The target was the NAC-A/B domain of the nascent polypeptide-associated complex protein from Methanosarcina acetivorans. Its binding site combined a methionine-rich helical segment near the N terminus with neighbouring β-strands and loops, and the binder was a nanobody (VHH).

Target sequence: GMNPAKMKQMMKQMGIDVKELKDVKEVIIKTADSNIVIENANVTIMTVQGSETYQIVGDAKEVPKSLEI

Starting nanobody sequence: QVQLVESGGGLVQTGDSLRLSCAASGRTFSINILGWFRQAPGKERELVAAINRSGSNTYYADFAKGRFTISRDNAKNMLYLRMSSLKPEDTAVYYCAALTVRAVDGDLDVIDYWGQGTQVTVSS

A model of the two together, with the target as the first chain:
């Protein structure tokens, strides 16, 4: 594999910033019909030219809207 | 569980052009960087060029700038490297690589996948 120092150099030259959003208790994605809830998620923020992308890793549970008052 | 298959290598002459292709398959959803690396006999594998998922940002090693172009076709899960003005020092096995980069516990976590490589030989 590629060594970490060369990886960081490549990403810096590509203008890519990667960081962890720490202390995330849950991620809630609200849709018209249901909620998707991800507890104890690992969240990575990748920023390219000011645009942020959120990568979310964890076990997702779909919760029907009837449980949300 | 990404599979990468390179093609397009061969024997060419100094000054020629060549286009390498890489077909990606499997769980490609998590790949955020694709790249080309090369390794000449007795040398370490070195980065040639890289491109992000959208194609908006690229990286080129100094030896590749102005001569090589990386591109991708997301609909076909293809990565390309167009090489022009080839020189004998470009002789190497060229590898396609796919990277999943994420941040875990304050560290950078990288999962890398590699093809088996394609030989490029540039004669004088």
């Amino acid at each position: 594999g590629m060594n970490p120092a060369k990886m960081k150099q490549m990403m810096k030259q590509m203008g890519i910033d990667v960081k962890e959003l720490k202390d995330v208790k849950e991620v809630i994605i609200k849709t018209a019909d249901s909620n998707i809830v991800i507890e104890n998620a690992n969240v990575t923020i990748m920023t390219v030219q000011g645009s942020e992308t959120y990568q979310i890793v964890g076990d997702a549970k779909e919760v029907p809207k009837s449980l949300e008052i | 569980q990404v599979q990468l298959v390179e093609s397009g290598g061969g024997l060419v002459q100094t000054g020629d052009s060549l286009r390498l292709s890489c077909a990606a398959s499997g769980r490609t959803f998590s790949i955020n960087i694709l790249g080309w690396f090369r390794q000449a006999p007795g040398k370490e594998r070195e980065l040639v060029a890289a491109i992000n998922r959208s194609g908006s940002n690229t990286y080129y090693a100094d030896f590749a700038k102005g001569r090589f172009t990386i591109s991708r076709d997301n609909a076909k899960n293809m990565l390309y490297l167009r090489m022009s003005s080839l020189k004998p020092e470009d002789t190497a096995v060229y590898y396609c690589a796919a990277l999943t980069v994420r941040a875990v516990d304050g560290d950078l976590d990288v999962i890398d996948y590699w093809g088996q490589g394609t030989q490029v030989t540039v004669s004088s």

All structures and outcomes came from computational prediction, not measurement, and real binding may differ. Numbering is sequential along each chain rather than by an antibody scheme, and residues belong to the binder unless marked as the target's. Each trial was built on and compared with the best design so far, termed the reference.

Trial 1 combined Ile51→Leu and Asn57→Ser in CDR2 with Val104→Thr in CDR3. Asn57 had hydrogen-bonded to the backbone of target Met14 and rested against target Val48, while the other two residues only grazed the target. The combination was predicted to be affinity-neutral and was not kept. Ser57 bonded to the backbone of target Val48 instead, Leu51 made no stable contact and Thr104 stayed peripheral. One backbone bond may simply have replaced another.

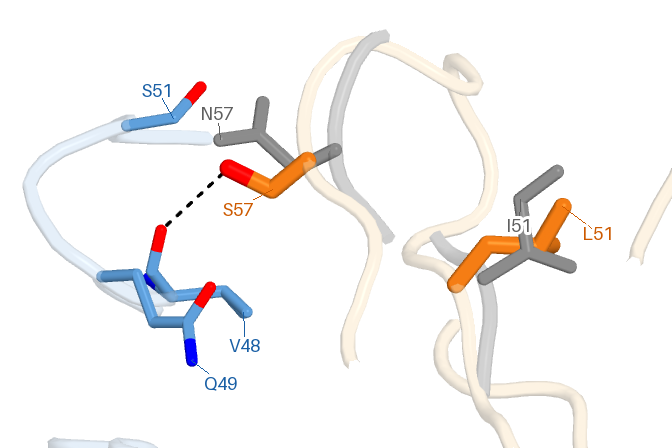
Asn57→Ser and Ile51→Leu near target Val48, Gln49 and Ser51, with the old binder overlaid on the new pose (old side chains gray, new ones orange, target residues blue). Here and below, any dashes link polar atoms that lie close in one sampled model; a bond that most other predictions lack is treated as absent in the text.

Trial 2 tested Ser56→Gly in CDR2, where the serine had only brushed target Val48. Predicted recognition of the target was intact, and the reference stood. The variant could not be placed reliably on the target, so its contacts were unknown.

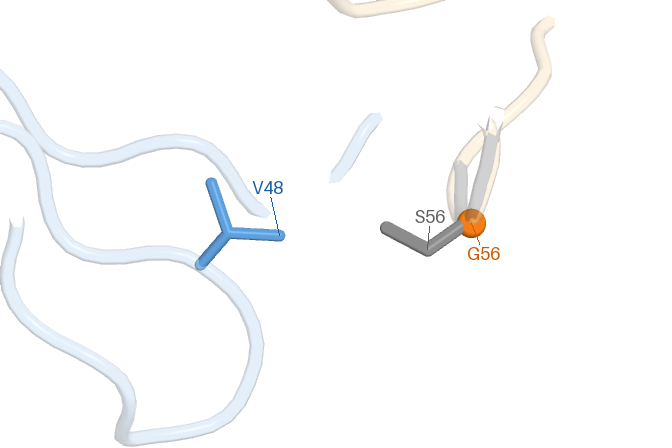
Ser56→Gly near target Val48, with the variant overlaid on the earlier design's pose.

Trial 3 paired Ser56→Phe with Thr100→Leu in CDR3. The original residues had made marginal contact with target Val48 and Gln55, respectively. The variant was predicted to engage the target about as strongly as the reference and was set aside. Its binding geometry was also uncertain, leaving no evidence that the larger hydrophobic side chains found partners.

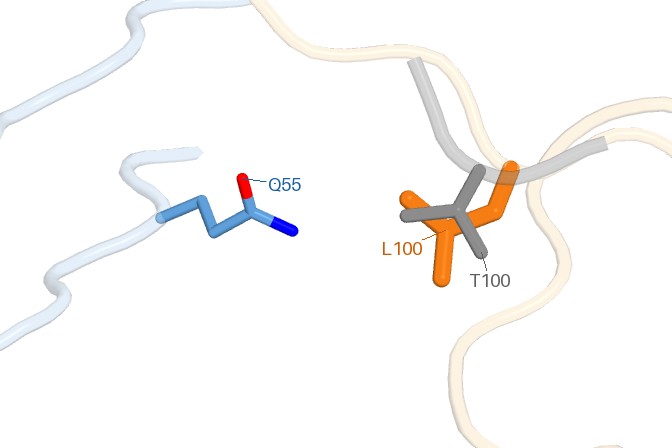
Thr100→Leu near target Gln55.

Trial 4 introduced Leu99→Phe in CDR3, where the leucine had lain against target Met7. With this substitution, the binder was expected to outbind the reference, and it became the new reference. Phe99 contacted both Met2 and Met7 of the target. Ile33 and Val101 gained methionine contacts, although the hydrogen bonds from Tyr59 to target Gln13 and Gly106 to target Glu20 were lost. Aromatic rings pack well against methionine, and the wider ring probably covered more of this nonpolar patch.

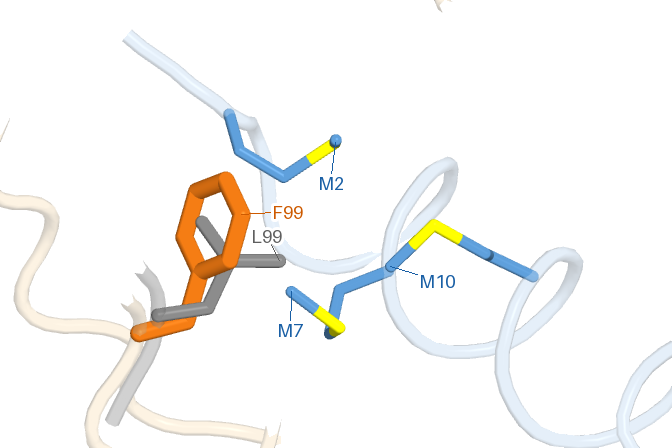
Leu99→Phe beside target Met2, Met7 and Met10.

Trial 5 tested Asp105→Asn in CDR3. The aspartate had formed a backbone hydrogen bond with target Glu20 while holding a like charge near it. Predicted affinity showed no real departure from the reference, which was retained. Asn105 kept the bond and removed the charge pairing, suggesting that the repulsion had cost little.

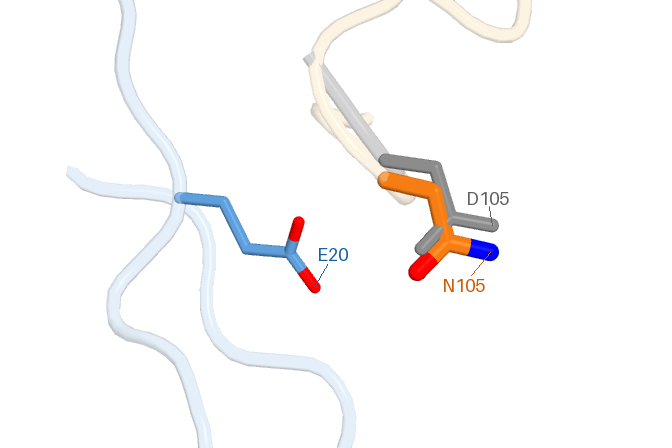
Asp105→Asn beside target Glu20.

Trial 6 made the CDR3 substitution Arg102→Val, at a residue that had leaned on target Val57. The change was predicted to reduce affinity sharply and was discarded. No dependable pose emerged. Short, branched valine may have lacked the reach to cover the strand surface, although loss of the charge or a change in loop shape could also have been responsible.

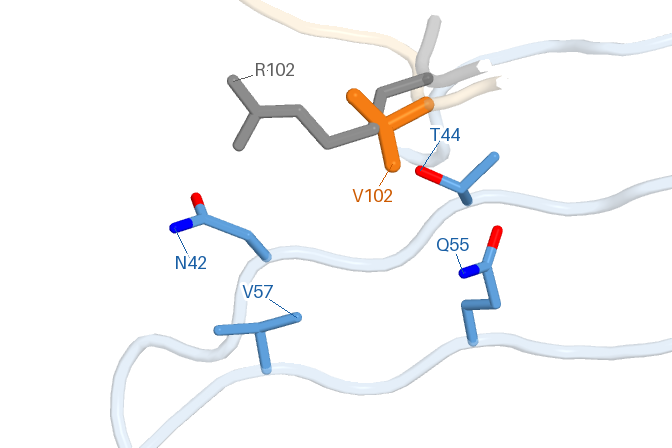
Arg102→Val near target Asn42, Thr44, Gln55 and Val57.

Trial 7 combined Asn52→Ala and Asn57→Ser in CDR2 with Ala103→Val in CDR3. Asn52 had skimmed target Met14, Ile16 and Val48, and Asn57 had bonded to the target Met14 backbone and touched target Val48. Ala103 had contacted target Lys19, Glu20 and Thr44, with backbone hydrogen bonds to target Asn42 and Thr44. Predicted recognition was better, and all three substitutions were carried forward.

Ala52 now sat against target Val48, and Ser57 preserved the bond to target Met14. Val103 kept its backbone bonds and reached target Val18, while giving up packing against target Thr44. Hydrogen bonds also formed from Ser30 to target Gln55 and Ser56 to target Gln49. Better nonpolar fit at positions 52 and 103 was a plausible cause, but no substitution was isolated.

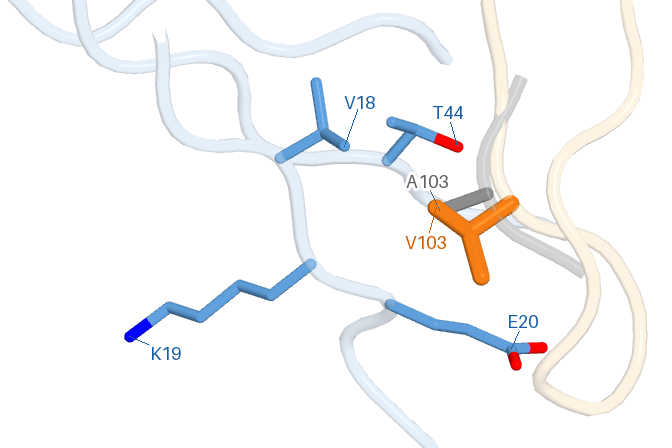
Ala103→Val beside target Val18, Lys19, Glu20 and Thr44.

Trial 8 examined Ser56→Tyr, replacing the serine now hydrogen-bonded to target Gln49. The variant was modelled to engage the target as strongly as the reference and was not adopted. Tyr56 bonded to target Gln49 through a backbone hydrogen bond, which suggested that the serine side chain was dispensable.

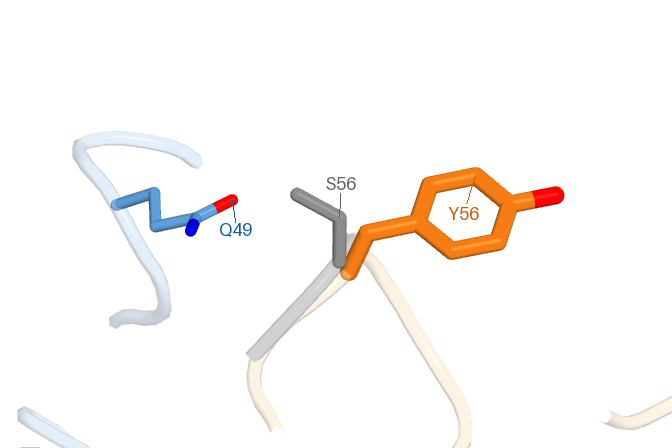
Ser56→Tyr beside target Gln49.

Trial 9 paired Ser57→His with Phe99→Met. Ser57 had bonded to the target Met14 backbone, and Phe99 had spanned target Met2 and Met7. The binder carrying both was expected to underperform the reference and was dropped. His57 contacted target Met14 and bonded to target Gln49, but the backbone bond disappeared, as did the contacts of Ala52 and Ser56. Met99 reached only target Met7. Either a displaced CDR2 or the missing ring could have explained the decline.

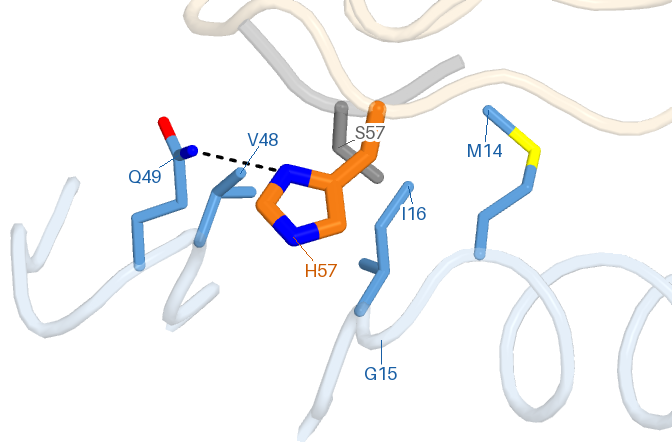
Ser57→His near target Met14, Gly15, Ile16, Val48 and Gln49.

Trial 10 combined Ala50→Phe in CDR2, Ser57→Phe and Asp105→Gly. Ala50 had touched target Met10 and Met14, Ser57 had bonded to the target Met14 backbone, and Asp105 had made a backbone bond with target Glu20. Predicted affinity declined from the reference, which stood. Phe50 and Gly105 kept the same partners, while Phe57 traded the hydrogen bond for packing against target Met14, Ile16 and Val48. Ile33 shifted from target Met10, Met11 and Ile16 to target Met46, so the added rings may have disturbed the existing fit.

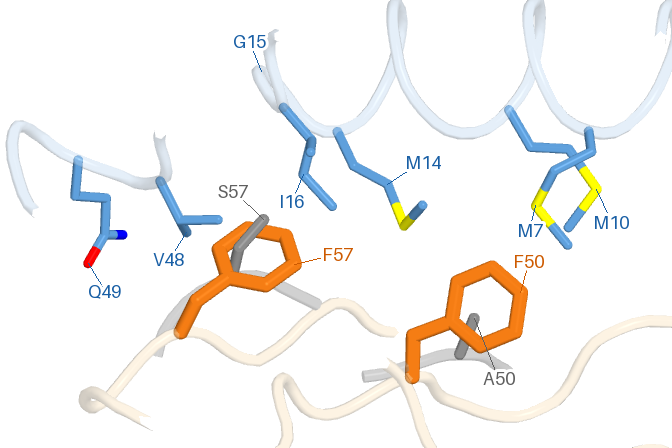
Ser57→Phe and Ala50→Phe near target Met7, Met10, Met14, Ile16 and Val48.

Trial 11 joined Ser57→Phe with Tyr59→Leu in CDR2 and Asp112→Thr in CDR3. Ser57 had bonded to the target Met14 backbone, Tyr59 had covered target Gln13 and Met14, and Asp112 had touched target Gly1 and bonded to the target Met2 backbone. The set was predicted to be strongly affinity-reducing and was discarded. The complex could not be modelled with confidence. Contacts at both ends of the helical segment may have been disrupted, but individual effects could not be separated.

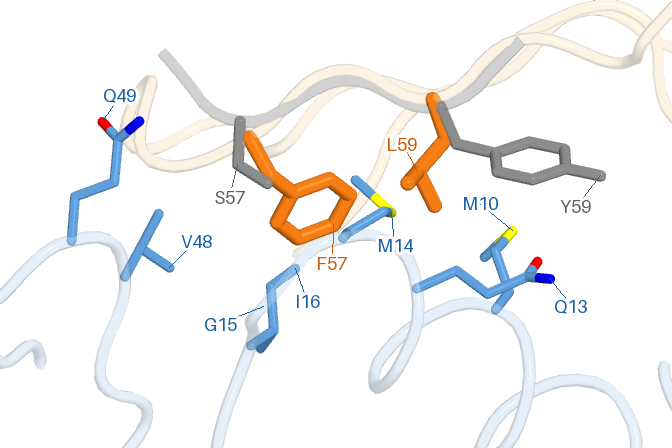
Ser57→Phe and Tyr59→Leu near target Met10, Gln13, Met14 and Val48, with the variant overlaid on the earlier design's pose.

Trial 12 tested Phe99→Trp, at the ring lying against target Met2 and Met7. Predicted recognition was preserved, and phenylalanine was retained. Trp99 contacted the same methionines, so the patch appeared to accept a larger aromatic group without rewarding it.

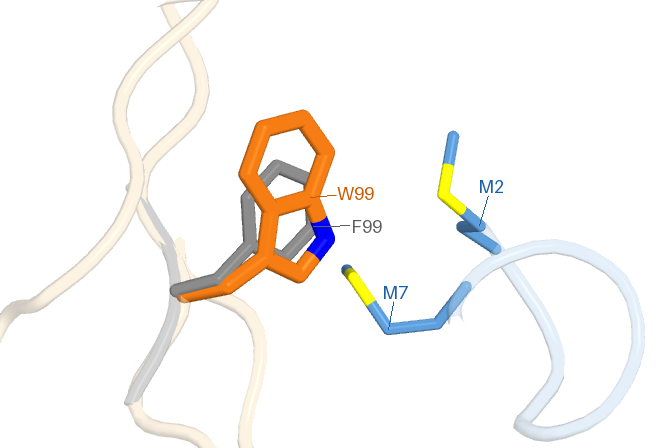
Phe99→Trp beside target Met2 and Met7.

Trial 13 paired Ser56→Asp with Phe99→Ile. Ser56 had bonded to target Gln49, and Phe99 had contacted target Met2 and Met7. The variant was predicted to engage the target far less strongly than the reference and was not kept. Asp56 found no stable partner, and Ile99 touched only target Met7. Ala52 left target Val48, and Ser30 lost its bond to target Gln55. The decline may have reflected losses on both the helical and strand sides of the site.

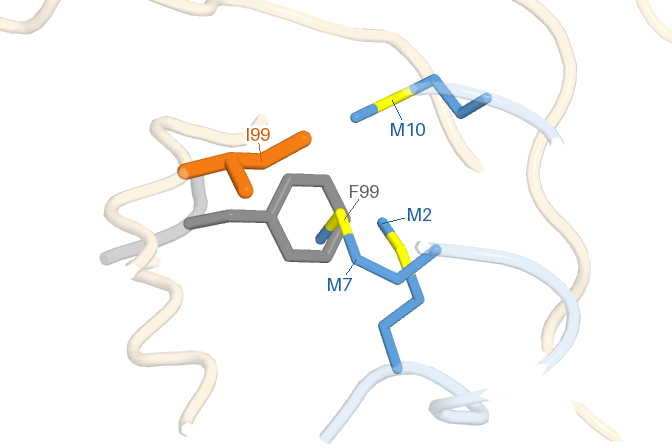
Phe99→Ile near target Met2, Met7 and Met10.

Trial 14 introduced Asn32→Val in CDR1, where the asparagine had rested on target Met46. With valine, the binder was expected to fall short of the reference, so asparagine stayed. Val32 still touched target Met46, but Ala52 lost contact with target Val48. The local contacts did not explain the result, although the branched side chain may have shifted the neighbouring loops.

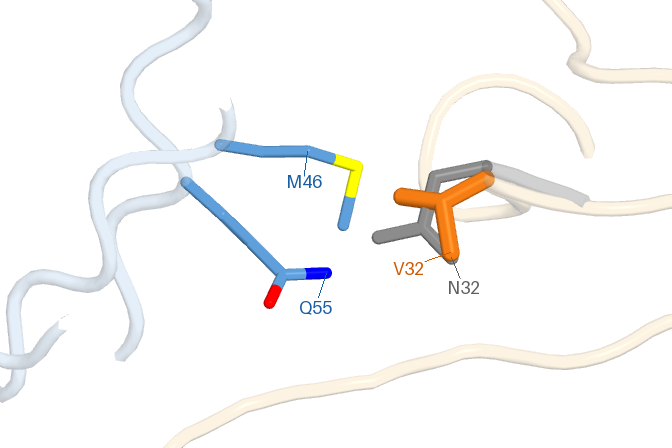
Asn32→Val near target Met46 and Gln55.

Trial 15 combined Gly55→Asp in CDR2 with Phe99→Tyr. Gly55 had grazed target Val48, and Phe99 had bridged target Met2 and Met7. Predicted affinity was lower than that of the reference, and neither substitution was kept. Asp55 contacted target Val48, but Ala52, Ser56 and Ser57 lost their interactions, and Tyr99 reached only target Met7. Replacing glycine may have reshaped CDR2, or the added hydroxyl may have suited the methionine patch poorly.

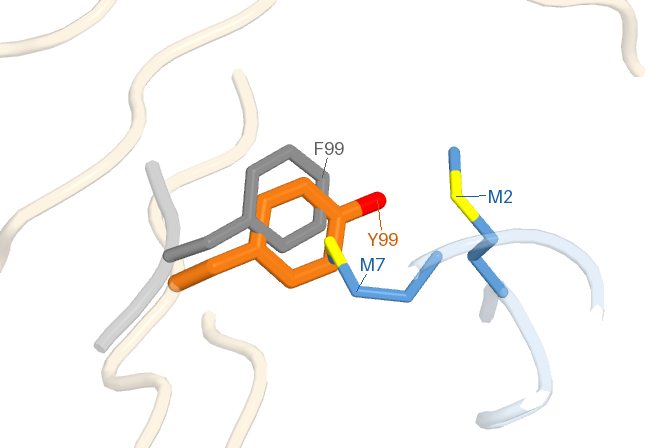
Phe99→Tyr near target Met2 and Met7.

Trial 16 paired Ser54→Arg with Ser56→Gly in CDR2. Ser54 had lightly touched target Val48 and Thr53, and Ser56 had bonded to target Gln49. The pair was predicted to be affinity-enhancing and became the reference. Arg54 remained peripheral, Gly56 formed a backbone bond with target Gln49, and Ile33 lost contact with target Met10. These contacts offered no clear explanation. Ser56→Gly alone had been neutral in trial 2, but in a different background, so neither substitution could be credited.

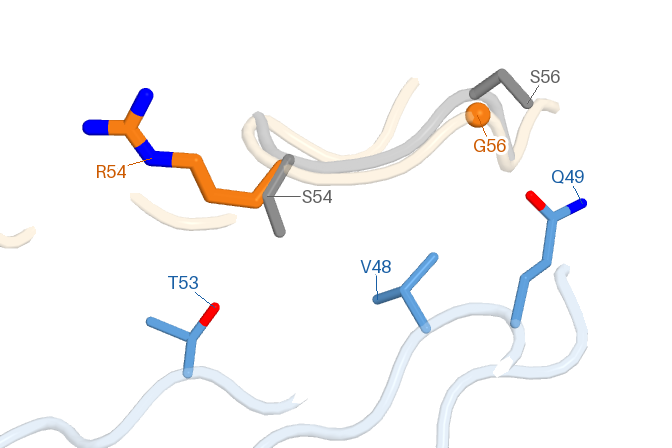
Ser56→Gly and Ser54→Arg near target Val48, Gln49 and Thr53.

The best design overall was that of trial 16, carrying Asn52→Ala, Ser54→Arg, Ser56→Gly, Asn57→Ser, Leu99→Phe and Ala103→Val. It was predicted to bind far better than the starting nanobody, with moderate confidence in the modelled interface.

Final sequence: QVQLVESGGGLVQTGDSLRLSCAASGRTFSINILGWFRQAPGKERELVAAIARRGGSTYYADFAKGRFTISRDNAKNMLYLRMSSLKPEDTAVYYCAAFTVRVVDGDLDVIDYWGQGTQVTVSS

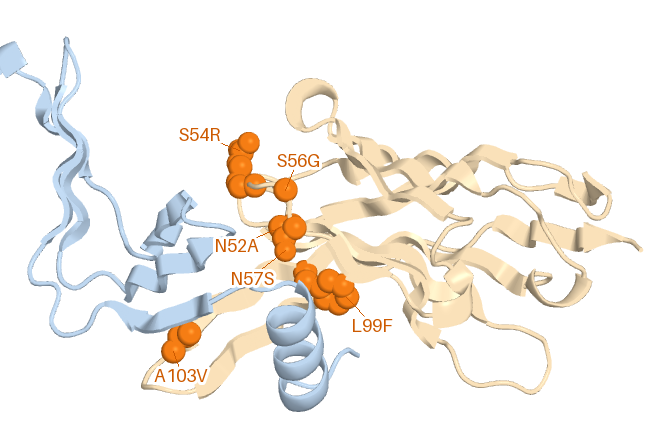
The final complex, with the target in pale blue, the binder in pale orange and side chains that differ from the start as orange spheres.

Overall, the predictions favored nonpolar coverage of the target's helical methionines. The clearest preference was for phenylalanine or tryptophan at position 99, spanning target Met2 and Met7, with Ile33, Leu47, Ala50, Tyr59, Val101, Leu108 and Val110 covering more of the helix. Along the strands, the favored design used a long arginine at 102 and a compact valine at 103, with backbone hydrogen bonds to target Glu20, Asn42 and Thr44. In CDR2, it placed a small nonpolar residue at 52 against target Val48 and a small polar one at 57 against the target Met14 backbone. Position 56 tolerated glycine, serine or tyrosine, and neutralizing Asp105 brought no benefit.

The predictions argued against valine at 32 or 102, each tested alone. Less certainly, because they were tested only in combinations, they disfavored bulky rings at 50 and 57, aspartate at 55 or 56, replacement of Tyr59 and Asp112, and side chains at 99 that failed to reach target Met2.